Tuning a minibinder against the RNase YbeY

The starting design is a 65-residue minibinder that lays its second and third helices against its target, the rRNA maturation RNase YbeY from Candidatus Roizmanbacteria.

Target sequence: MINIISPSRYKVNRKQIRSFVTDILDLNKIILQEPLNIVFIGRTKMRSITAQYKNEKVALPILSFKYNDPIHPLFGELIICYPQVILLAAERNKTVYQTLKQLLDHGIKNLINN

Starting binder sequence: GKEELKAEKERLLSQFDEKQMERFEKLEQKIFEQMGPPKDEAGFINFLEVLIDAIEKMLAEAANQ

The two are predicted to dock like this:
Amino acid sequence: MINIISPSRYKVNRKQIRSFVTDILDLNKIILQEPLNIVFIGRTKMRSITAQYKNEKVALPILSFKYNDPIHPLFGELIICYPQVILLAAERNKTVYQTLKQLLDHGIKNLINN
Amino acid sequence: GKEELKAEKERLLSQFDEKQMERFEKLEQKIFEQMGPPKDEAGFINFLEVLIDAIEKMLAEAANQ
Repeated sequence: MINIISPSRYKVNRKQIRSFVTDILDLNKIILQEPLNIVFIGRTKMRSITAQYKNEKVALPILSFKYNDPIHPLFGELIICYPQVILLAAERNKTVYQTLKQLLDHGIKNLINN
Repeated sequence: GKEELKAEKERLLSQFDEKQMERFEKLEQKIFEQMGPPKDEAGFINFLEVLIDAIEKMLAEAANQ
């Protein structure tokens, strides 16, 4: 089960995001046994999170967390800063969809290789 | 709110030289093309968030030169 969590002010296409994630999981031969969370946040919250983890090498506006909680098991959680996705798309002359697909691929591969 | 973000944007922009401002104006146009015209206060807030991120990134790049 893929859970998409986003403030209502962000215009995310949930159907397309589910399709991207499903395709990426299929290409990597992953069958989800636990939920995967995709969480969109703003710049202030992303800065707060990255200040706590400033030793991590974060080159892209996405963070990957794999929790080992036997009570509430998750495959993992991807935290995406939506304003920074827009900025990155604009800088690279790509669509938001192309940019988001690349970020999701990066994040899921990080969860798999964790 | 929107007014706080507008003030922050203007404060940060005041630090740009002429070349940085020209580069930002080109980037602002690309961001506008990605997002489309804001239709309500939430849309303006989203747009301002992206602009502030862009400005802060440009200022950080200049500081590391």

Every structure and outcome here is a computed prediction, untested by experiment.

Binder residues L27, K30, Q34, M35, V50 and A54 cover a largely nonpolar helical patch formed by target P83, I86, L87, A89 and A90. Polar contacts border it: binder N46 and E49 engage the target loop residues R9 and Y10, binder D53 and E56 pair with target R43, and binder K57 pairs with target E91. Each round makes one mutation in the parent, meaning the best binder design so far.

Round 1 makes K30Y, in helix 2, and the variant is predicted to bind far less strongly. The parent's lysine rests against target A90 and hydrogen-bonds to target N93. With tyrosine, the binder cannot be placed reliably, so there are no new contacts to interpret. A rigid ring may be a poor substitute for a slender, flexible chain here. The parent keeps K30.

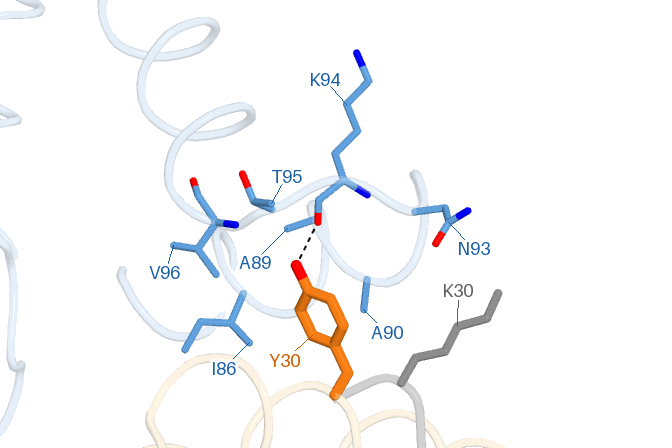
K30Y near target A90 and N93, with the old side chain in gray, the new one in orange and target residues in blue. Each close-up shows one of several predicted models, with close polar atoms joined by dashes; some don't hold up in repeat predictions, and the text doesn't count them.

Round 2 makes N46E, in helix 3. Versus the parent, this variant is expected to be much the weaker binder. The asparagine hydrogen-bonds to both the backbone and side chain of target R9 and lies against target Y10. Glutamate might seem a natural partner for arginine, yet no trustworthy bound arrangement emerges. It is longer and cannot donate a hydrogen bond, which may spoil the fit. N46 stays.

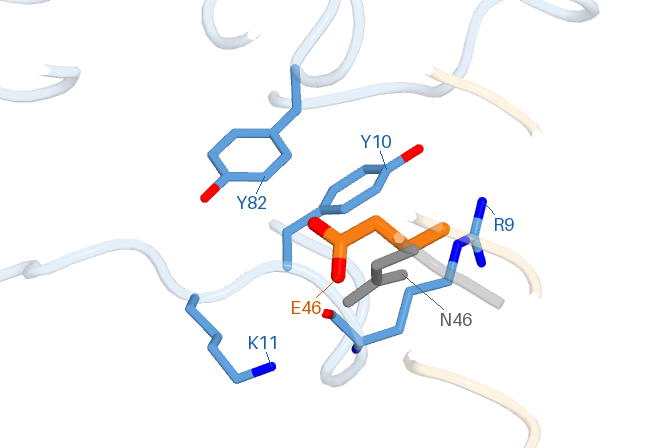
N46E beside target R9, Y10, K11 and Y82.

Round 3 makes Q34L, which per the model probably boosts affinity for the target. This helix 2 glutamine touches target A89 and A90 and hydrogen-bonds to the backbone of target K94. Leucine gives up that bond but keeps both alanines, and binder L27 gains contact with target A90. A nonpolar side chain likely suits these methyl groups better than an amide that must shed water. The Q34L variant becomes the parent.

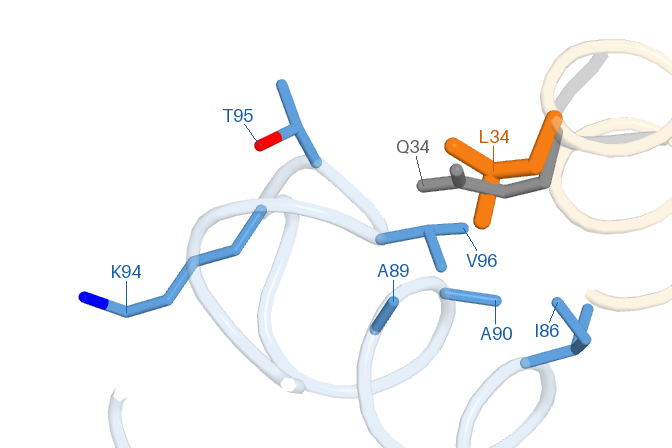
Q34L with target A89, A90, K94 and V96.

Round 4 makes L34A. Judged against the new parent, it confers greatly diminished predicted binding. Where leucine covers target A89 and A90, alanine only grazes target V96, and binder L27 loses contact with target E91. Being nonpolar is apparently not enough, as the side chain also has to reach the surface. L34 is retained.

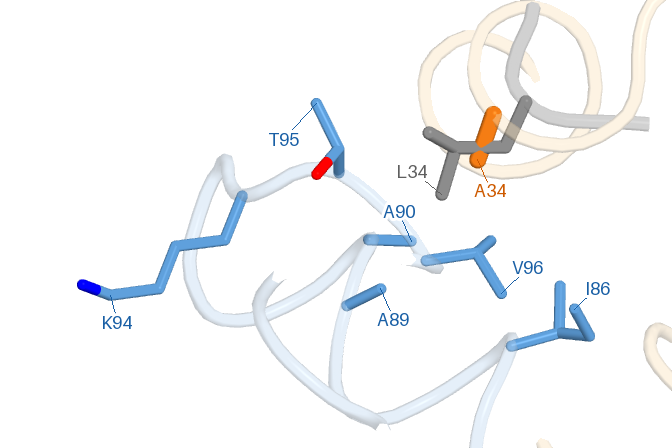
L34A with target A89, A90 and V96.

In round 5, following A42Q, the modelled complex shows severely impaired binding. The alanine, in helix 3, just brushes target R9. Glutamine makes fuller contact with that arginine, but binder N46 loses its hydrogen bond to the arginine's side chain and its contact with target Y10. The added contact seems to come at the expense of more useful ones. The mutation is dropped.

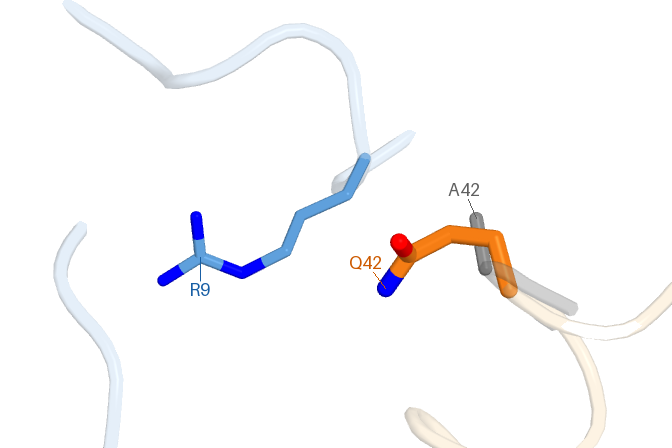
A42Q next to target R9.

Round 6 makes V50P, and the variant is predicted to bind about as strongly as the parent. The valine, in helix 3, sits against target P83, I86 and L87. Proline loses the last of these, while binder I31 settles against target I86 and A90, and binder N46 against target R9. Those gains may offset the loss, although proline usually strains a helix. With no clear advantage, the parent keeps V50.

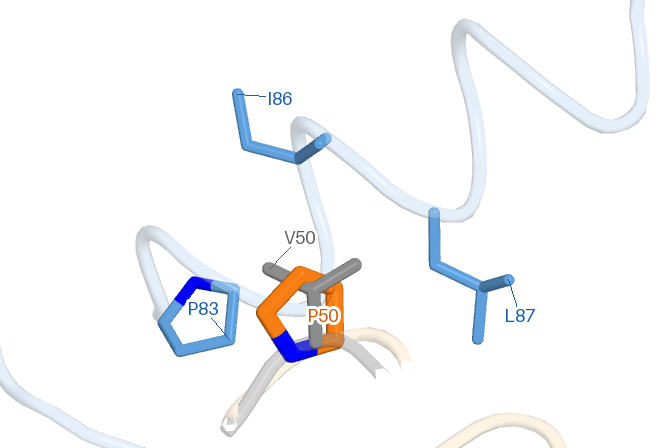
V50P facing target P83, I86 and L87.

Round 7 makes I31A, and versus the parent this variant is computed to be a far weaker binder. The isoleucine, in helix 2, only skims target I86, L87 and A90, and alanine no longer reaches the leucine. Binder L27 also loses target L87, and binder E49 loses its hydrogen bond to target Y10. This suggests that I31 supports other interface residues despite touching the target so lightly. It is kept.

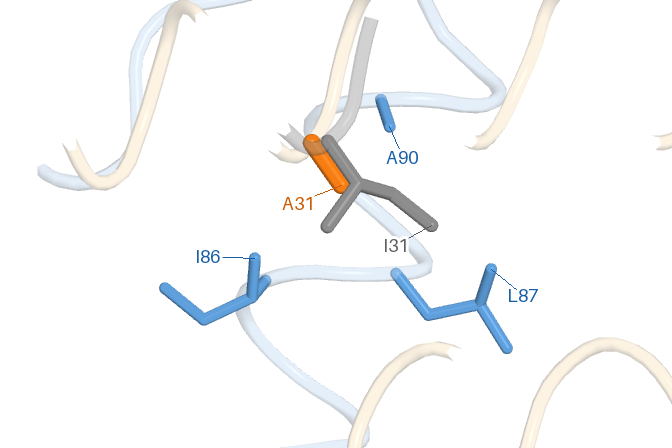
I31A near target I86, L87 and A90.

Round 8 makes K57L, which per the model probably lowers affinity sharply. The lysine, in helix 3, forms a salt bridge with target E91. Leucine has no charge to offer and makes only glancing contact with target L87 and E91. Farther away, binder E49 loses its hold on target Y10 and R43. The charge pair may help seat the whole helix, and K57 stays.

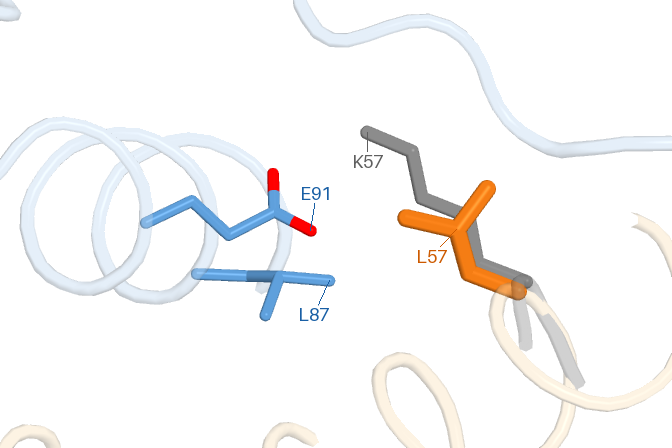
K57L beside target L87 and E91.

Round 9 makes L34W, which, judged against the parent, is expected to confer much poorer binding. Tryptophan keeps the leucine's contact with target A90 and extends to the target loop at K94 and T95, but leaves target A89. Taken with the alanine and glutamine results, this points to a site suited to a medium-sized nonpolar side chain. The parent is unchanged.

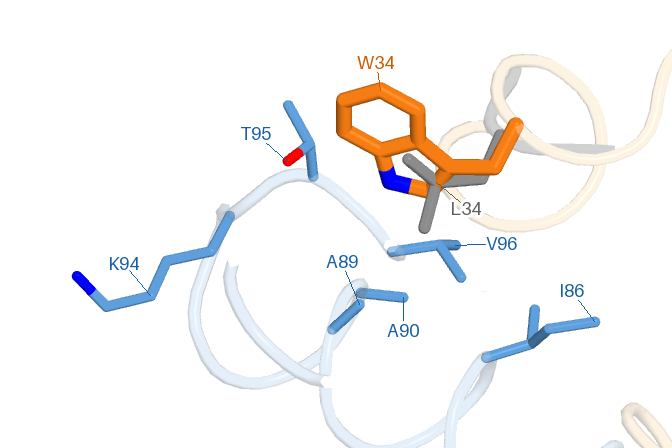
L34W with target A89, A90, K94 and T95.

In round 10, following E49Q, the complex shows heavily impaired predicted binding. This helix 3 glutamate forms a salt bridge with target R9, hydrogen-bonds to target Y10 and leans on target R43 and P83. Glutamine retains only a faint contact with target R43, and binder N46 loses a hydrogen bond to target R9. Since the two side chains are nearly the same size, the charged carboxylate is probably what matters. E49 remains.

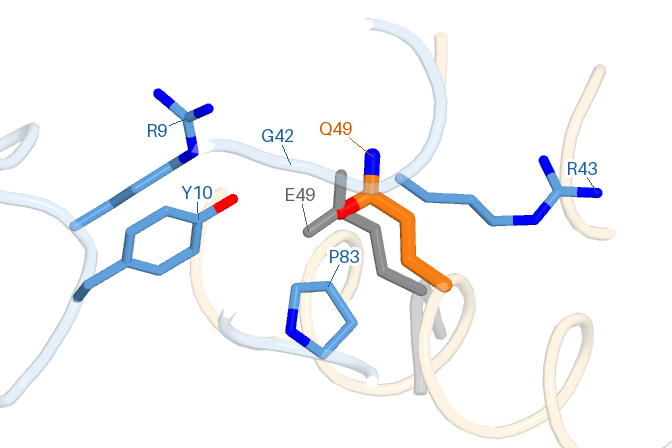
E49Q among target R9, Y10, R43 and P83.

Round 11 makes L27A, and the variant is expected to bind much less strongly. From helix 2, the leucine spans target L87, A90 and E91, whereas alanine makes no lasting contact with the target. Shortening the side chain presumably uncovers part of the nonpolar patch. L27 is retained.

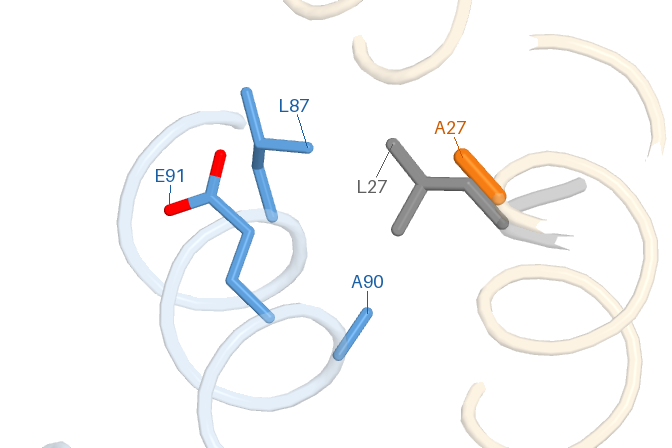
L27A facing target L87, A90 and E91.

Round 12 makes N46K. Versus the parent, the variant is predicted to be by far the weaker binder. The asparagine hydrogen-bonds to target R9 and touches target Y10, but with lysine the binder's placement is too uncertain to read. Repulsion from the arginine could contribute. Because glutamate also fares badly, however, the simpler inference is that this loop needs asparagine's short, neutral amide. N46 stays.

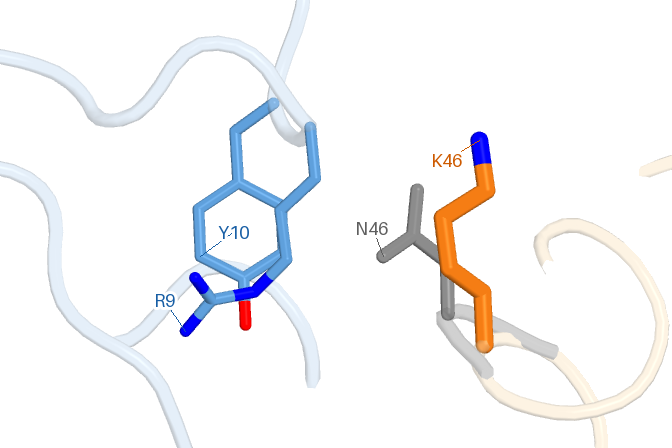
N46K beside target R9 and Y10.

Round 13 makes A54S, and per the model it probably causes a large drop in affinity. Both alanine and serine at this helix 3 position touch target L87, so the contacts do not explain the result. One possibility is the cost of burying a hydroxyl against leucine with no hydrogen-bond partner. The parent keeps A54.

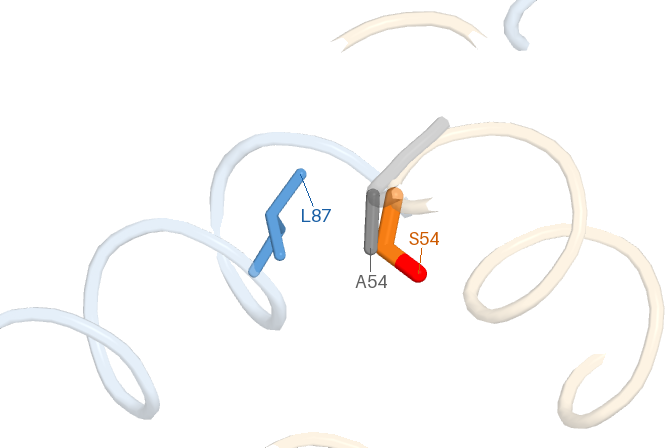
A54S next to target L87.

Round 14 makes K30W. Judged against the parent, it confers far weaker computed binding. Tryptophan still meets target A90 but lacks the lysine's hydrogen bond to target N93, and binder L27 loses target E91. A new salt bridge between binder E8 and target R43 does not make up the difference. As with tyrosine, a bulky ring appears ill suited to this position, and the mutation is discarded.

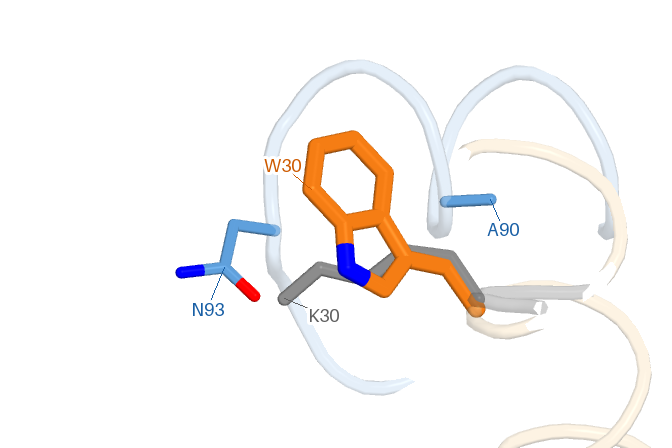
K30W near target A90 and N93.

In round 15, following A42Y, the modelled complex shows impaired binding. Tyrosine lies against target R9, which alanine hardly reaches. No neighboring interaction is lost, so the contacts give no clear cause, though both glutamine and tyrosine may crowd the arginine. A42 is retained.

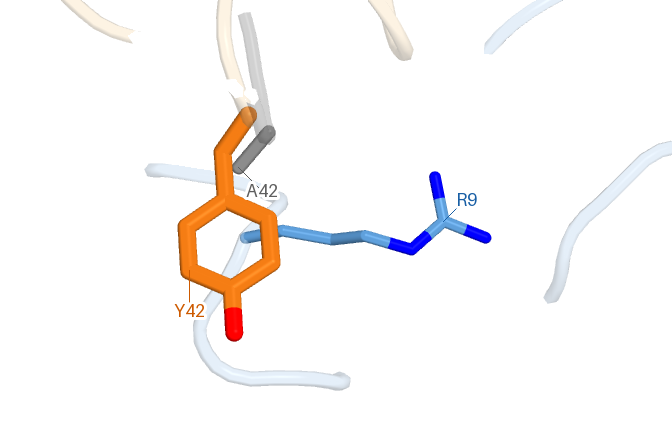
A42Y next to target R9.

Round 16 makes E56Y, and the variant is predicted to bind less strongly. The glutamate, in helix 3, forms salt bridges with R43 and R47 on a target helix. Tyrosine rests against target R43 alone and forms neither bridge. Contact with a ring seems a poor exchange for a complementary charge on this basic surface. E56 stays.

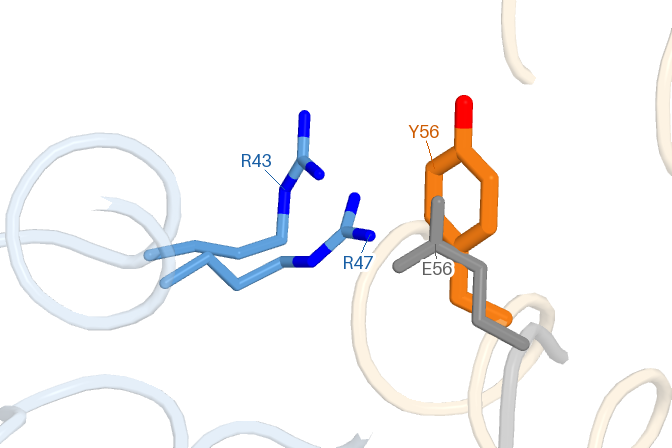
E56Y facing target R43 and R47.

Round 17 makes D53Q, which per the model probably raises affinity for the target. The aspartate, in helix 3, forms a salt bridge with target R43, while glutamine lies against target Q84 and L87 instead. The longer, neutral side chain may help cover the edge of the nonpolar patch, and the lost bridge may be affordable because binder E56 still pairs with that arginine. D53Q joins Q34L in the parent.

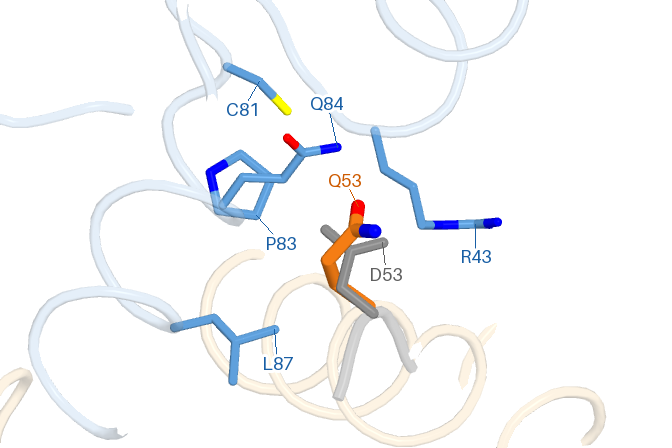
D53Q among target R43, P83, Q84 and L87.

Round 18 makes A42Q again. Judged against the updated parent, it confers diminished predicted binding. Glutamine once more turns a light touch on target R9 into closer contact, and binder N46 again loses a hydrogen bond to that arginine and its contact with target Y10. This time binder E49 also loses its salt bridge to target R9, supporting the idea that the arginine needs room. The mutation is not kept.

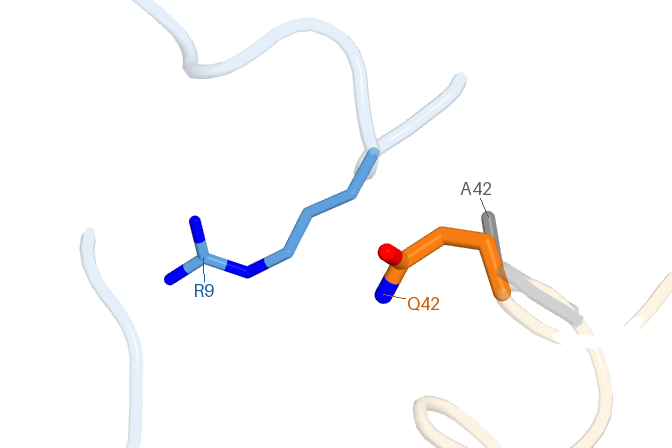
A42Q alongside target R9.

The best design overall carries Q34L and D53Q. Its interface is modelled with confidence, and it is predicted to bind far better than the starting design.

Final binder sequence: GKEELKAEKERLLSQFDEKQMERFEKLEQKIFELMGPPKDEAGFINFLEVLIQAIEKMLAEAANQ

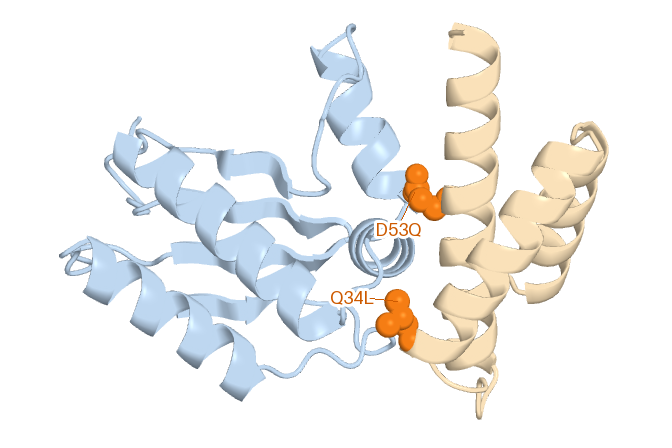
The whole final complex, with the target in pale blue, the binder in pale orange and the changed side chains, L34 and Q53, as orange spheres.

The predictions favor a binder that covers the target's helical patch from P83 to A90 with well-sized nonpolar side chains. On the binder, that means leucine at 27 and 34, a supporting isoleucine at 31 and alanine at 54. Position 50 accepts proline about as well as valine. At 53, a glutamine reaching target Q84 and L87 is preferred to an aspartate paired with target R43.

Around that patch, the predictions favor specific polar partners: binder N46 and E49 for the target loop at R9 and Y10, binder E56 for target R43 and R47, and binder K57 for target E91. The binder changes they disfavor are an aromatic ring in place of the lysine at 30 or the leucine at 34, trimming to alanine at 27, 31 or 34, a hydroxyl at 54, a charge at 46, loss of charge at 49, 56 or 57, and a larger side chain at 42, where alanine appears to leave target R9 the space it needs.